The target is methylated-DNA--protein-cysteine methyltransferase.

Target sequence: MTDPTDPTDPTDPTDPTGTLWTTLDSPLGTLLLRGEDDGTGRTLLTAVTAPGQKGAPAVPPPVRNHAPERFAAAAEQLTAYFAGELTAFSLPLAPTGTAFRQRIWQALDDIPYGTTVTYGQLAAAAGESPLAVRAVGGAVGANPLLVVRPCHRVIGANGSLTGFAAGVERKRMLLALESGAAGPLGALF

Starting binder sequence: SLEEALERLSKKVKRIFKARTPKDPNLVKLYFIFPYNGEFFIFPGDQPEKEVEKKVEKIYEYVESQ

The predicted pose of the binder on its target:
């Protein structure tokens, strides 16, 4: 049986190559932030996930890799976003994905705060043919960086909110926040 | 008080999230209220604290009537 405190143990996640993580309270639930050291002490953000969303890890990350101070910039920007104070993220990112997925995710960055585009408009903006729109939708749904890369701003041509990894209720809330809307209970006033 | 109204409501809803207090004096705190039925309310900025408290009390009455 290996001892996790042994520096030669290949299962020791305190090694600089291990996945770092922290959590952050949010209106979407407790977010899980994951990242990696780029070899210089800087953290590259690799994932942001909400509880129970598609793509969230099935098991808790190892406690020894918990490194909240390594995510100070991401936590500050997400906190500011949910306070209505930040409209664009500026963070070092390193999501894993195919070249196709990386192109689609980069195109998400061009959708302005408080606006939406259709999946067809995103495909065109990314240089993809109209025939690729289904594949573009798959890439948008596979976005590993919830909120930070604004996949919630992509909607169906008929206004449909499907295809968001964290679910339609969270997508509706993010769009309401960005438009300054009170949400459904606003009707009480 | 607003804190007391939020505390009471918190026992009757799925979640209340309290955004950080803004440093800019022209901004007000956003509260996100999530009753169990999938609805939500986001308090818009720049409202006086007394008006936020009144709305929290009205949401409480609504939730209690369900």
């Amino acid at each position: 049986m290996t001892d996790p405190t042994d520096p030669t143990d290949p299962t020791d996640p305190t090694d600089p190559t291990g996945t770092l993580w922290t959590t952050l309270d949010s209106p979407l639930g407790t977010l899980l932030l994951r990242g990696e050291d780029d070899g210089t002490g800087r953290t590259l953000l690799t994932a942001v996930t909400a509880p129970g969303q598609k793509g969230a890890p099935a098991v808790p990350p190892p406690v020894r890799n918990h490194a909240p101070e390594r995510f100070a910039a991401a936590a500050e920007q997400l906190t500011a976003y949910f306070a209505g104070e930040l409209t664009a993220f500026s963070l070092p990112l390193a999501p894993t994905g195919t070249a196709f997925r990386q192109r689609i995710w980069q195109a998400l960055d061009d959708i302005p705060y408080g606006t939406t585009v259709t999946y067809g408009q995103l495909a065109a903006a990314a240089g993809e043919s109209p025939l690729a729109v289904r594949a573009v939708g798959g890439a948008v749904g596979a976005n590993p960086l919830l909120v930070v890369r604004p996949c919630h701003r992509v909607i169906g041509a008929n206004g449909s909110l499907t295809g968001f990894a964290a679910g339609v209720e969270r997508k509706r809330m993010l769009l309401a926040l960005e438009s300054g809307a009170a949400g459904p209970l606003g009707a009480l006033f | 008080s607003l804190e007391e109204a939020l505390e009471r409501l918190s026992k009757k809803v799925k979640r209340i999230f309290k955004a950080r207090t803004p440093k800019d004096p022209n901004l007000v705190k956003l509260y996100f209220i999530f009753p169990y039925n999938g609805e939500f309310f986001i308090f818009p900025g720049d409202q006086p604290e007394k008006e936020v408290e009144k709305k929290v009390e009205k949401i409480y009455e609504y939730v209690e009537s369900q």

All structures and binding outcomes here are computed predictions, not experimental measurements.

## Candidate 1: L30F and F32W

Mutating the starting binder with L30F and F32W is computed to be strongly unfavorable. On the binder's second strand, L30 originally rests against target A83, and F32 against target P27, M173 and L177. With both enlarged, the binder cannot be placed reliably, suggesting that this nonpolar patch has little spare room.

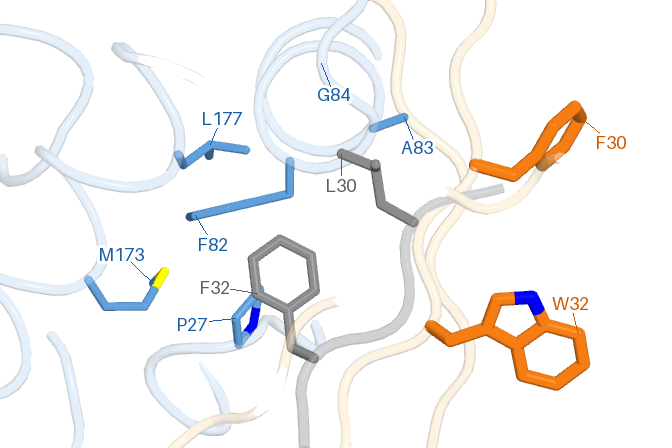
L30F and F32W overlaid on the earlier pose near target P27, A83, M173 and L177, with old side chains gray, new ones orange and target residues blue. Throughout, dashed lines are the polar contacts of just the one model drawn; the text follows the consensus of the predictions, so the two can differ.

## Candidate 2: A19V and F32W

The calculation strongly disfavors A19V with F32W. Valine adds target F82 to alanine's contact with target A83, and tryptophan keeps phenylalanine's partners. Elsewhere, binder F40 loses its backbone hydrogen bond to target L185, and binder D46 approaches the like-charged target E85. The added bulk may disturb how the binder sits.

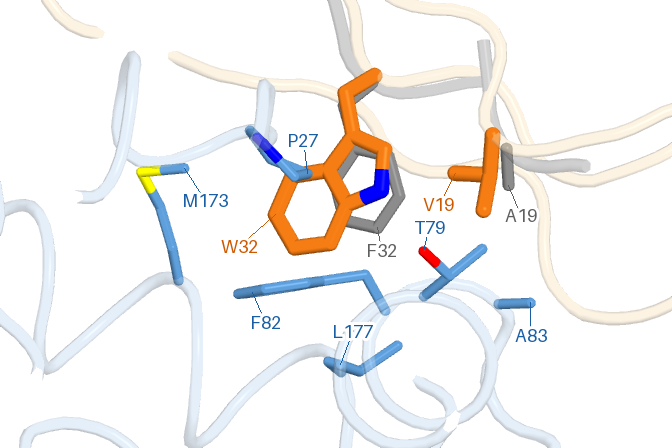
A19V and F32W beside target P27, F82, A83, M173 and L177.

## Candidate 3: F40M and K50E

F40M with K50E is computed to be favorable and becomes the running best. In a binder loop, methionine keeps phenylalanine's contacts with target R172 and M173 but gives up the rest. Binder position 50, on the second helix, has no consistent contact before or after.

Binder R15 gains a hydrogen bond to the backbone of target S26, and binder P22 meets target E76 and T79, while binder R20 loses its salt bridge to target E85. Neither mutation can be credited alone.

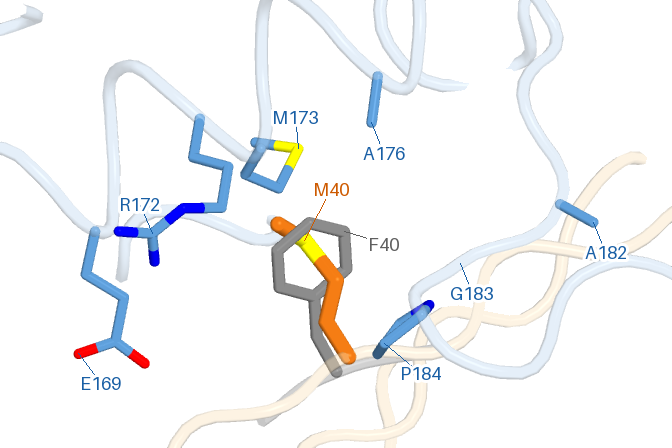
F40M near target R172, M173, A176, G183 and P184.

## Candidate 4: K14I and R15N

Together, K14I and R15N are strongly disfavored by the calculation. On the binder's first strand, K14 has no lasting target contact, but R15 hydrogen-bonds to the backbone of target S26 and P27. The candidate has no dependable pose, perhaps because asparagine is too short to replace those bonds.

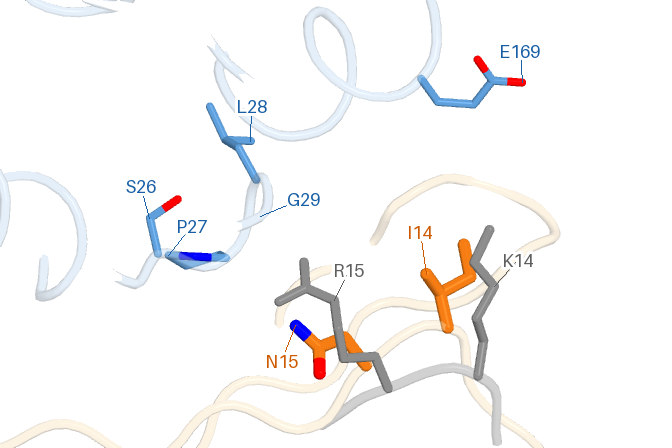
K14I and R15N near target S26, P27, L28 and G29.

## Candidate 5: K18P and T21S

The calculation favors K18P with T21S, and both are carried forward. Binder position 18 makes no regular target contact as either residue. In the adjoining loop, serine keeps threonine's hydrogen bond to target E85 but no longer packs against it. Dropping the methyl group may ease the fit, or proline may stiffen the backbone; the contacts do not settle which.

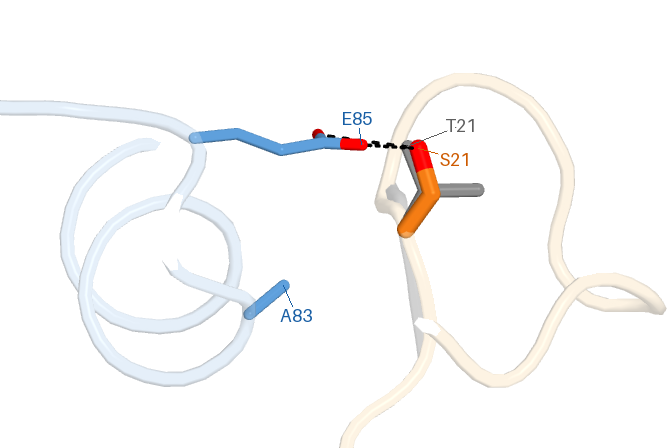
T21S beside target A83 and E85.

## Candidate 6: M40F

The reversion M40F is computed to be favorable and joins the running best. Methionine reaches only target R172 and M173, whereas phenylalanine also covers target A176, G183 and P184. A broad ring seems better at spanning this helix and loop. The result hints that K50E drove the gain in candidate 3, although the surrounding sequence has since changed.

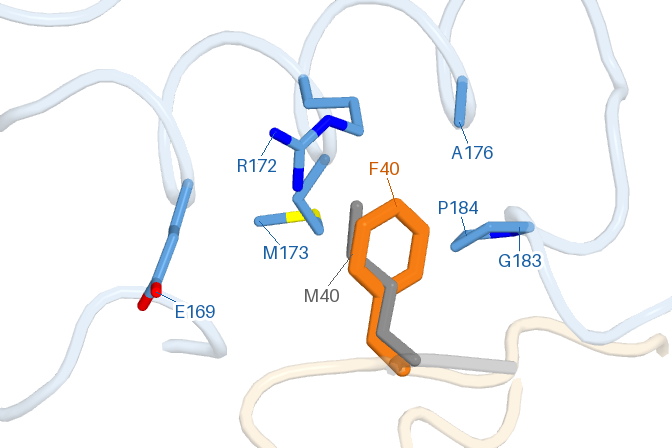
M40F among target R172, M173, A176, G183 and P184.

## Candidate 7: I42D

I42D is strongly disfavored by the calculation. On the binder's third strand, isoleucine lies against target M173, A176 and L177 and shares a backbone hydrogen bond with target A182. Aspartate yields no reliable pose, plausibly because burying a charge against nonpolar side chains is costly.

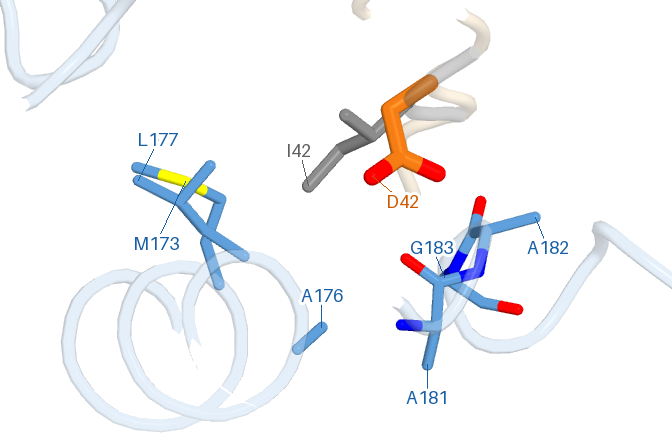
I42D overlaid on the earlier pose near target M173, A176, L177 and A182.

## Candidate 8: F41V

F41V is computed to be about neutral, so the running best keeps F41. Valine retains target L185 and F189 and trades target L188 for A182. Gains elsewhere, including a backbone hydrogen bond from binder F40 to target L185, may offset the loss of the ring.

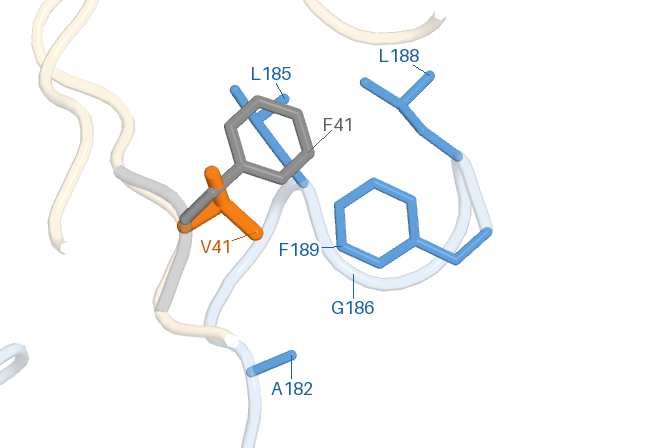
F41V beside target A182, L185, L188 and F189.

## Candidate 9: F17W and L30F

Combining F17W and L30F is computed to be highly unfavorable. Binder W17 keeps target D25, S26 and P27, while binder F30 extends beyond target A83 to G84 and L177. However, binder F32 loses target F82, and binder I42 loses target A176. The larger rings may be displacing their neighbors.

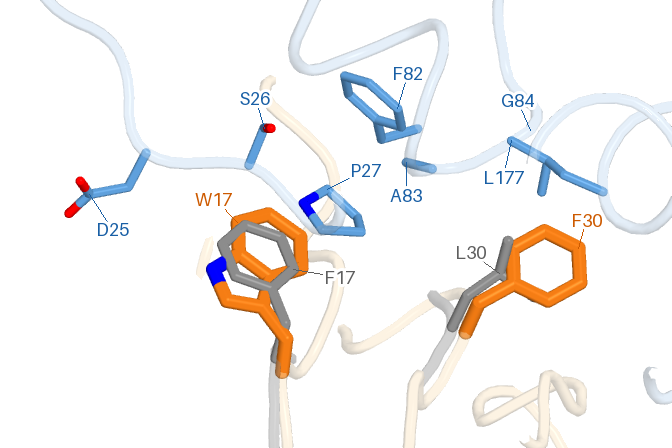
F17W and L30F near target D25, S26, P27, A83, G84 and L177.

## Candidate 10: K29A and F34H

The calculation heavily disfavors K29A with F34H. In the running best, binder K29 touches target A83 and forms a salt bridge with target E85, and binder F34 leans on target P27. Removing the charge or making the ring more polar could each explain why no convincing pose emerges.

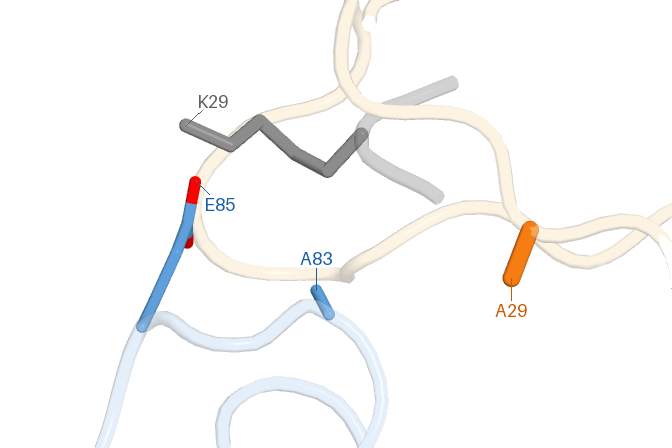
K29A overlaid on the earlier pose beside target A83 and E85.

## Candidate 11: A19W and Y62W

A19W plus Y62W is computed to be strongly unfavorable. Binder A19 only grazes target F82 and A83, while Y62, on the binder's second helix, meets target L185 and L188. The candidate's placement is uncertain, and either tryptophan may be too large for its site.

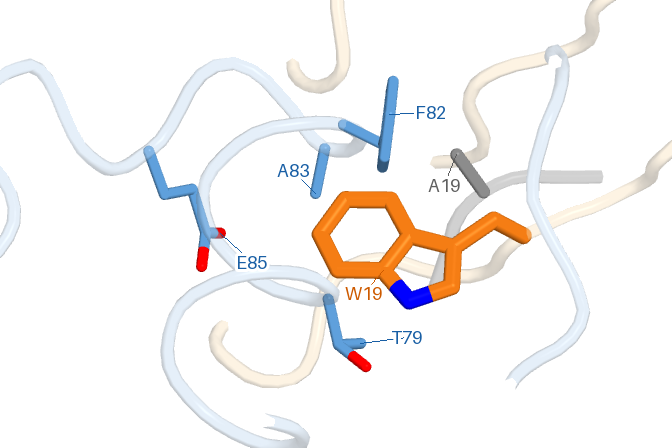
A19W overlaid on the earlier pose near target T79, F82, A83 and E85.

## Candidate 12: S21T and P22L

S21T and P22L are sharply disfavored by the calculation. Binder S21 hydrogen-bonds to target E85, and binder P22 sits against target E76, T79 and A80; neither replacement holds a steady contact. Since threonine made that bond in an earlier design, suspicion falls on losing proline, whose rigidity may shape the loop.

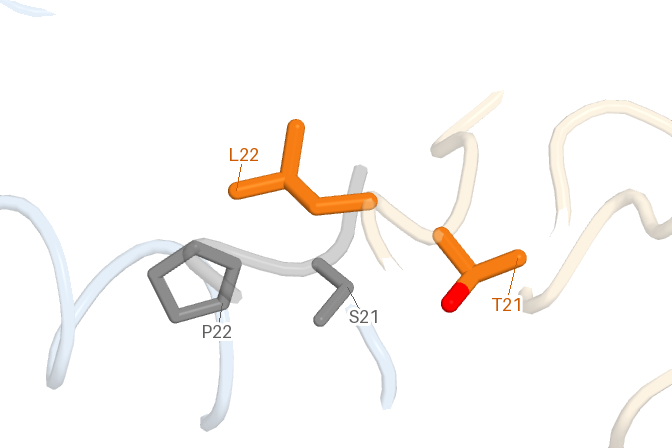
S21T and P22L, with the old binder overlaid on the new pose and no target residue close enough to draw.

## Candidate 13: F17K and F41Y

The pair F17K and F41Y is computed to be very unfavorable. Binder F17 covers target D25, S26 and P27, and binder F41 contacts target L185, L188 and F189. The mutant finds no trustworthy pose. Lysine lacks a flat face for the first patch and tyrosine brings a hydroxyl to the nonpolar second, so either could contribute.

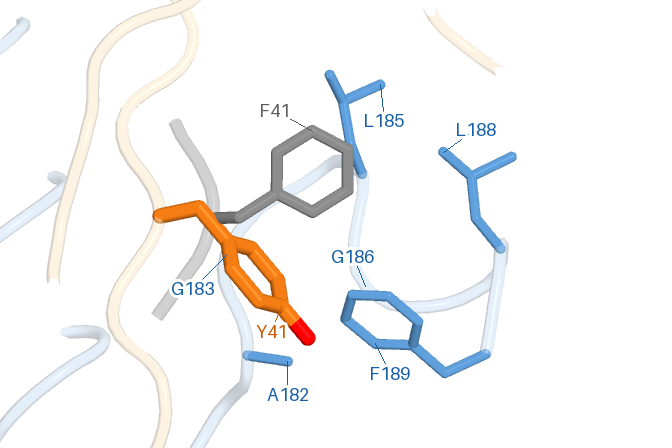
F41Y overlaid on the earlier pose near target L185, L188 and F189.

## Candidate 14: S21N

The calculation strongly disfavors S21N. Asparagine preserves the hydrogen bond to target E85 and adds packing there. Yet binder P22 loses target E76 and T79, and binder R15 loses its bond to target S26 and nears the like-charged target R170. The longer side chain may keep its own partner at the expense of the wider fit.

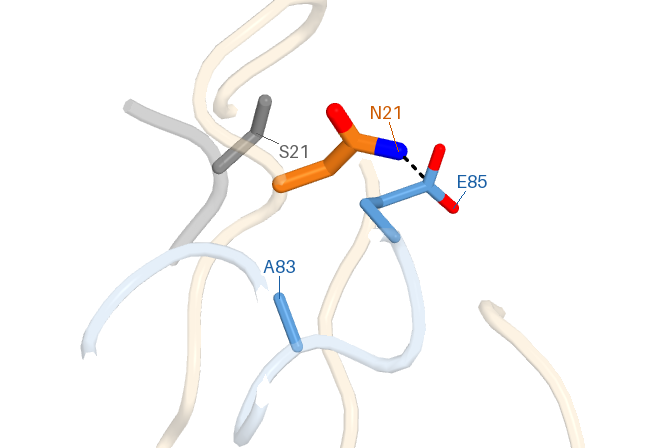
S21N beside target A83 and E85.

## Candidate 15: E39D and I42D

E39D with I42D is computed to be highly unfavorable. Shortening binder E39 removes its contacts with target P184 and L185. Binder D42 gives up isoleucine's packing and backbone bond, merely brushing target G183, and the binder shifts. Given candidate 7, I42D alone could account for the result.

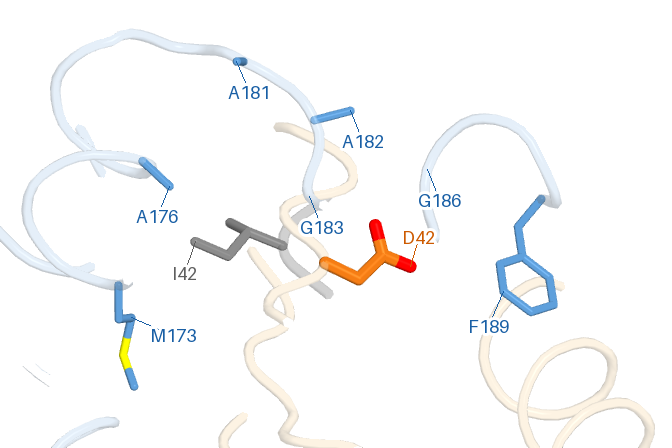
I42D near target M173, A176, A182 and G183.

## Candidate 16: F40D

F40D is heavily disfavored by the calculation. The ring's broad contact dwindles to a light touch on target R172 and P184, and the binder changes position. Although target R172 is positive, aspartate forms no salt bridge with it, suggesting that this site mainly rewards nonpolar surface.

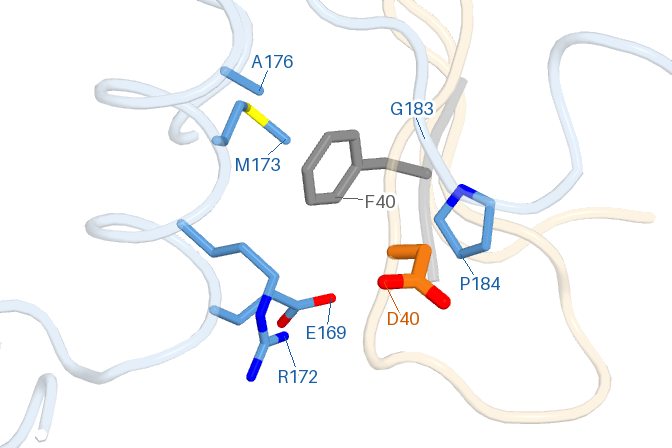
F40D near target E169, R172, M173 and P184.

## Candidate 17: P22A and G38R

Introducing P22A and G38R is computed to be strongly unfavorable. Alanine exchanges proline's packing on target E76, T79 and A80 for a backbone hydrogen bond to target E85, which loses its salt bridge with binder K29. Arginine rests on target E169, which glycine only skimmed. Losing proline may again matter, but its effect is not isolated.

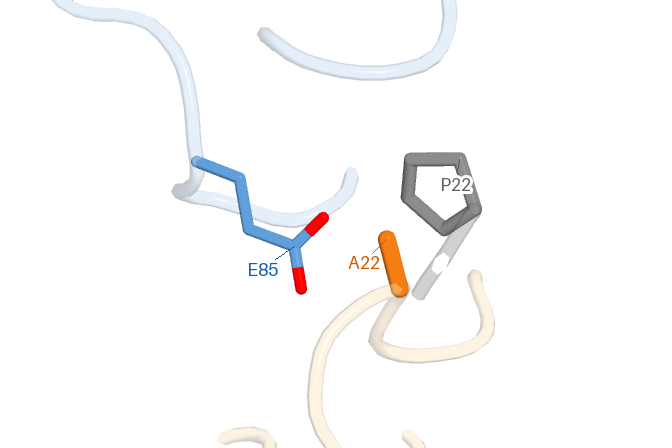
P22A near target E85, with the old binder overlaid on the new pose.

## Candidate 18: L30W and E39F

The calculation sharply disfavors L30W with E39F. Tryptophan keeps target A83, hydrogen-bonds to its backbone and reaches target L177 and G180, while phenylalanine loses glutamate's contacts with target P184 and L185. As in candidate 9, binder F32 loses target F82 and binder I42 loses target A176, consistent with crowding from binder position 30.

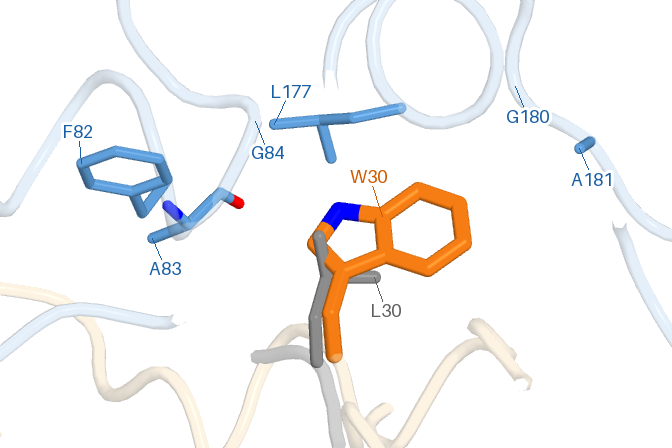
L30W beside target F82, A83, L177 and G180.

## The final design

Candidate 6 is the overall best and is computed to be far more favorable than the start. It carries K18P, T21S and K50E, with the original F40 restored.

Final binder sequence: SLEEALERLSKKVKRIFPARSPKDPNLVKLYFIFPYNGEFFIFPGDQPEEEVEKKVEKIYEYVESQ

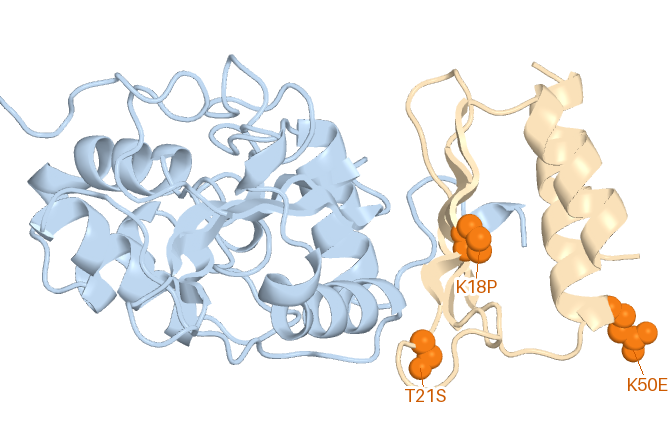
The final complex, with the target pale blue, the binder pale orange and side chains that differ from the start as orange spheres.

## What the target wants

The predictions favor a nonpolar binder face over target M173, A176 and L177, supplied by binder F32, F40 and I42. Single mutations give the clearest evidence: phenylalanine is preferred to methionine or aspartate at binder position 40, and isoleucine to aspartate at 42. Binder F41 and Y62 cover the patch around target L185, with valine tolerated at 41.

Around this core, the favored design places binder R15, F17 and F34 at the target's P27 loop, and binder P22 against the helix bearing target T79. Target E85 pairs with a positive charge at binder position 29 and a small hydrogen-bond donor at 21, where serine is much preferred to asparagine.

The predictions argue against aspartate in the core. They also discourage enlarging binder A19, L30 or F32 and replacing binder P22, though those lessons rest on paired mutations. Added local contacts can accompany a much worse prediction when existing ones are lost elsewhere.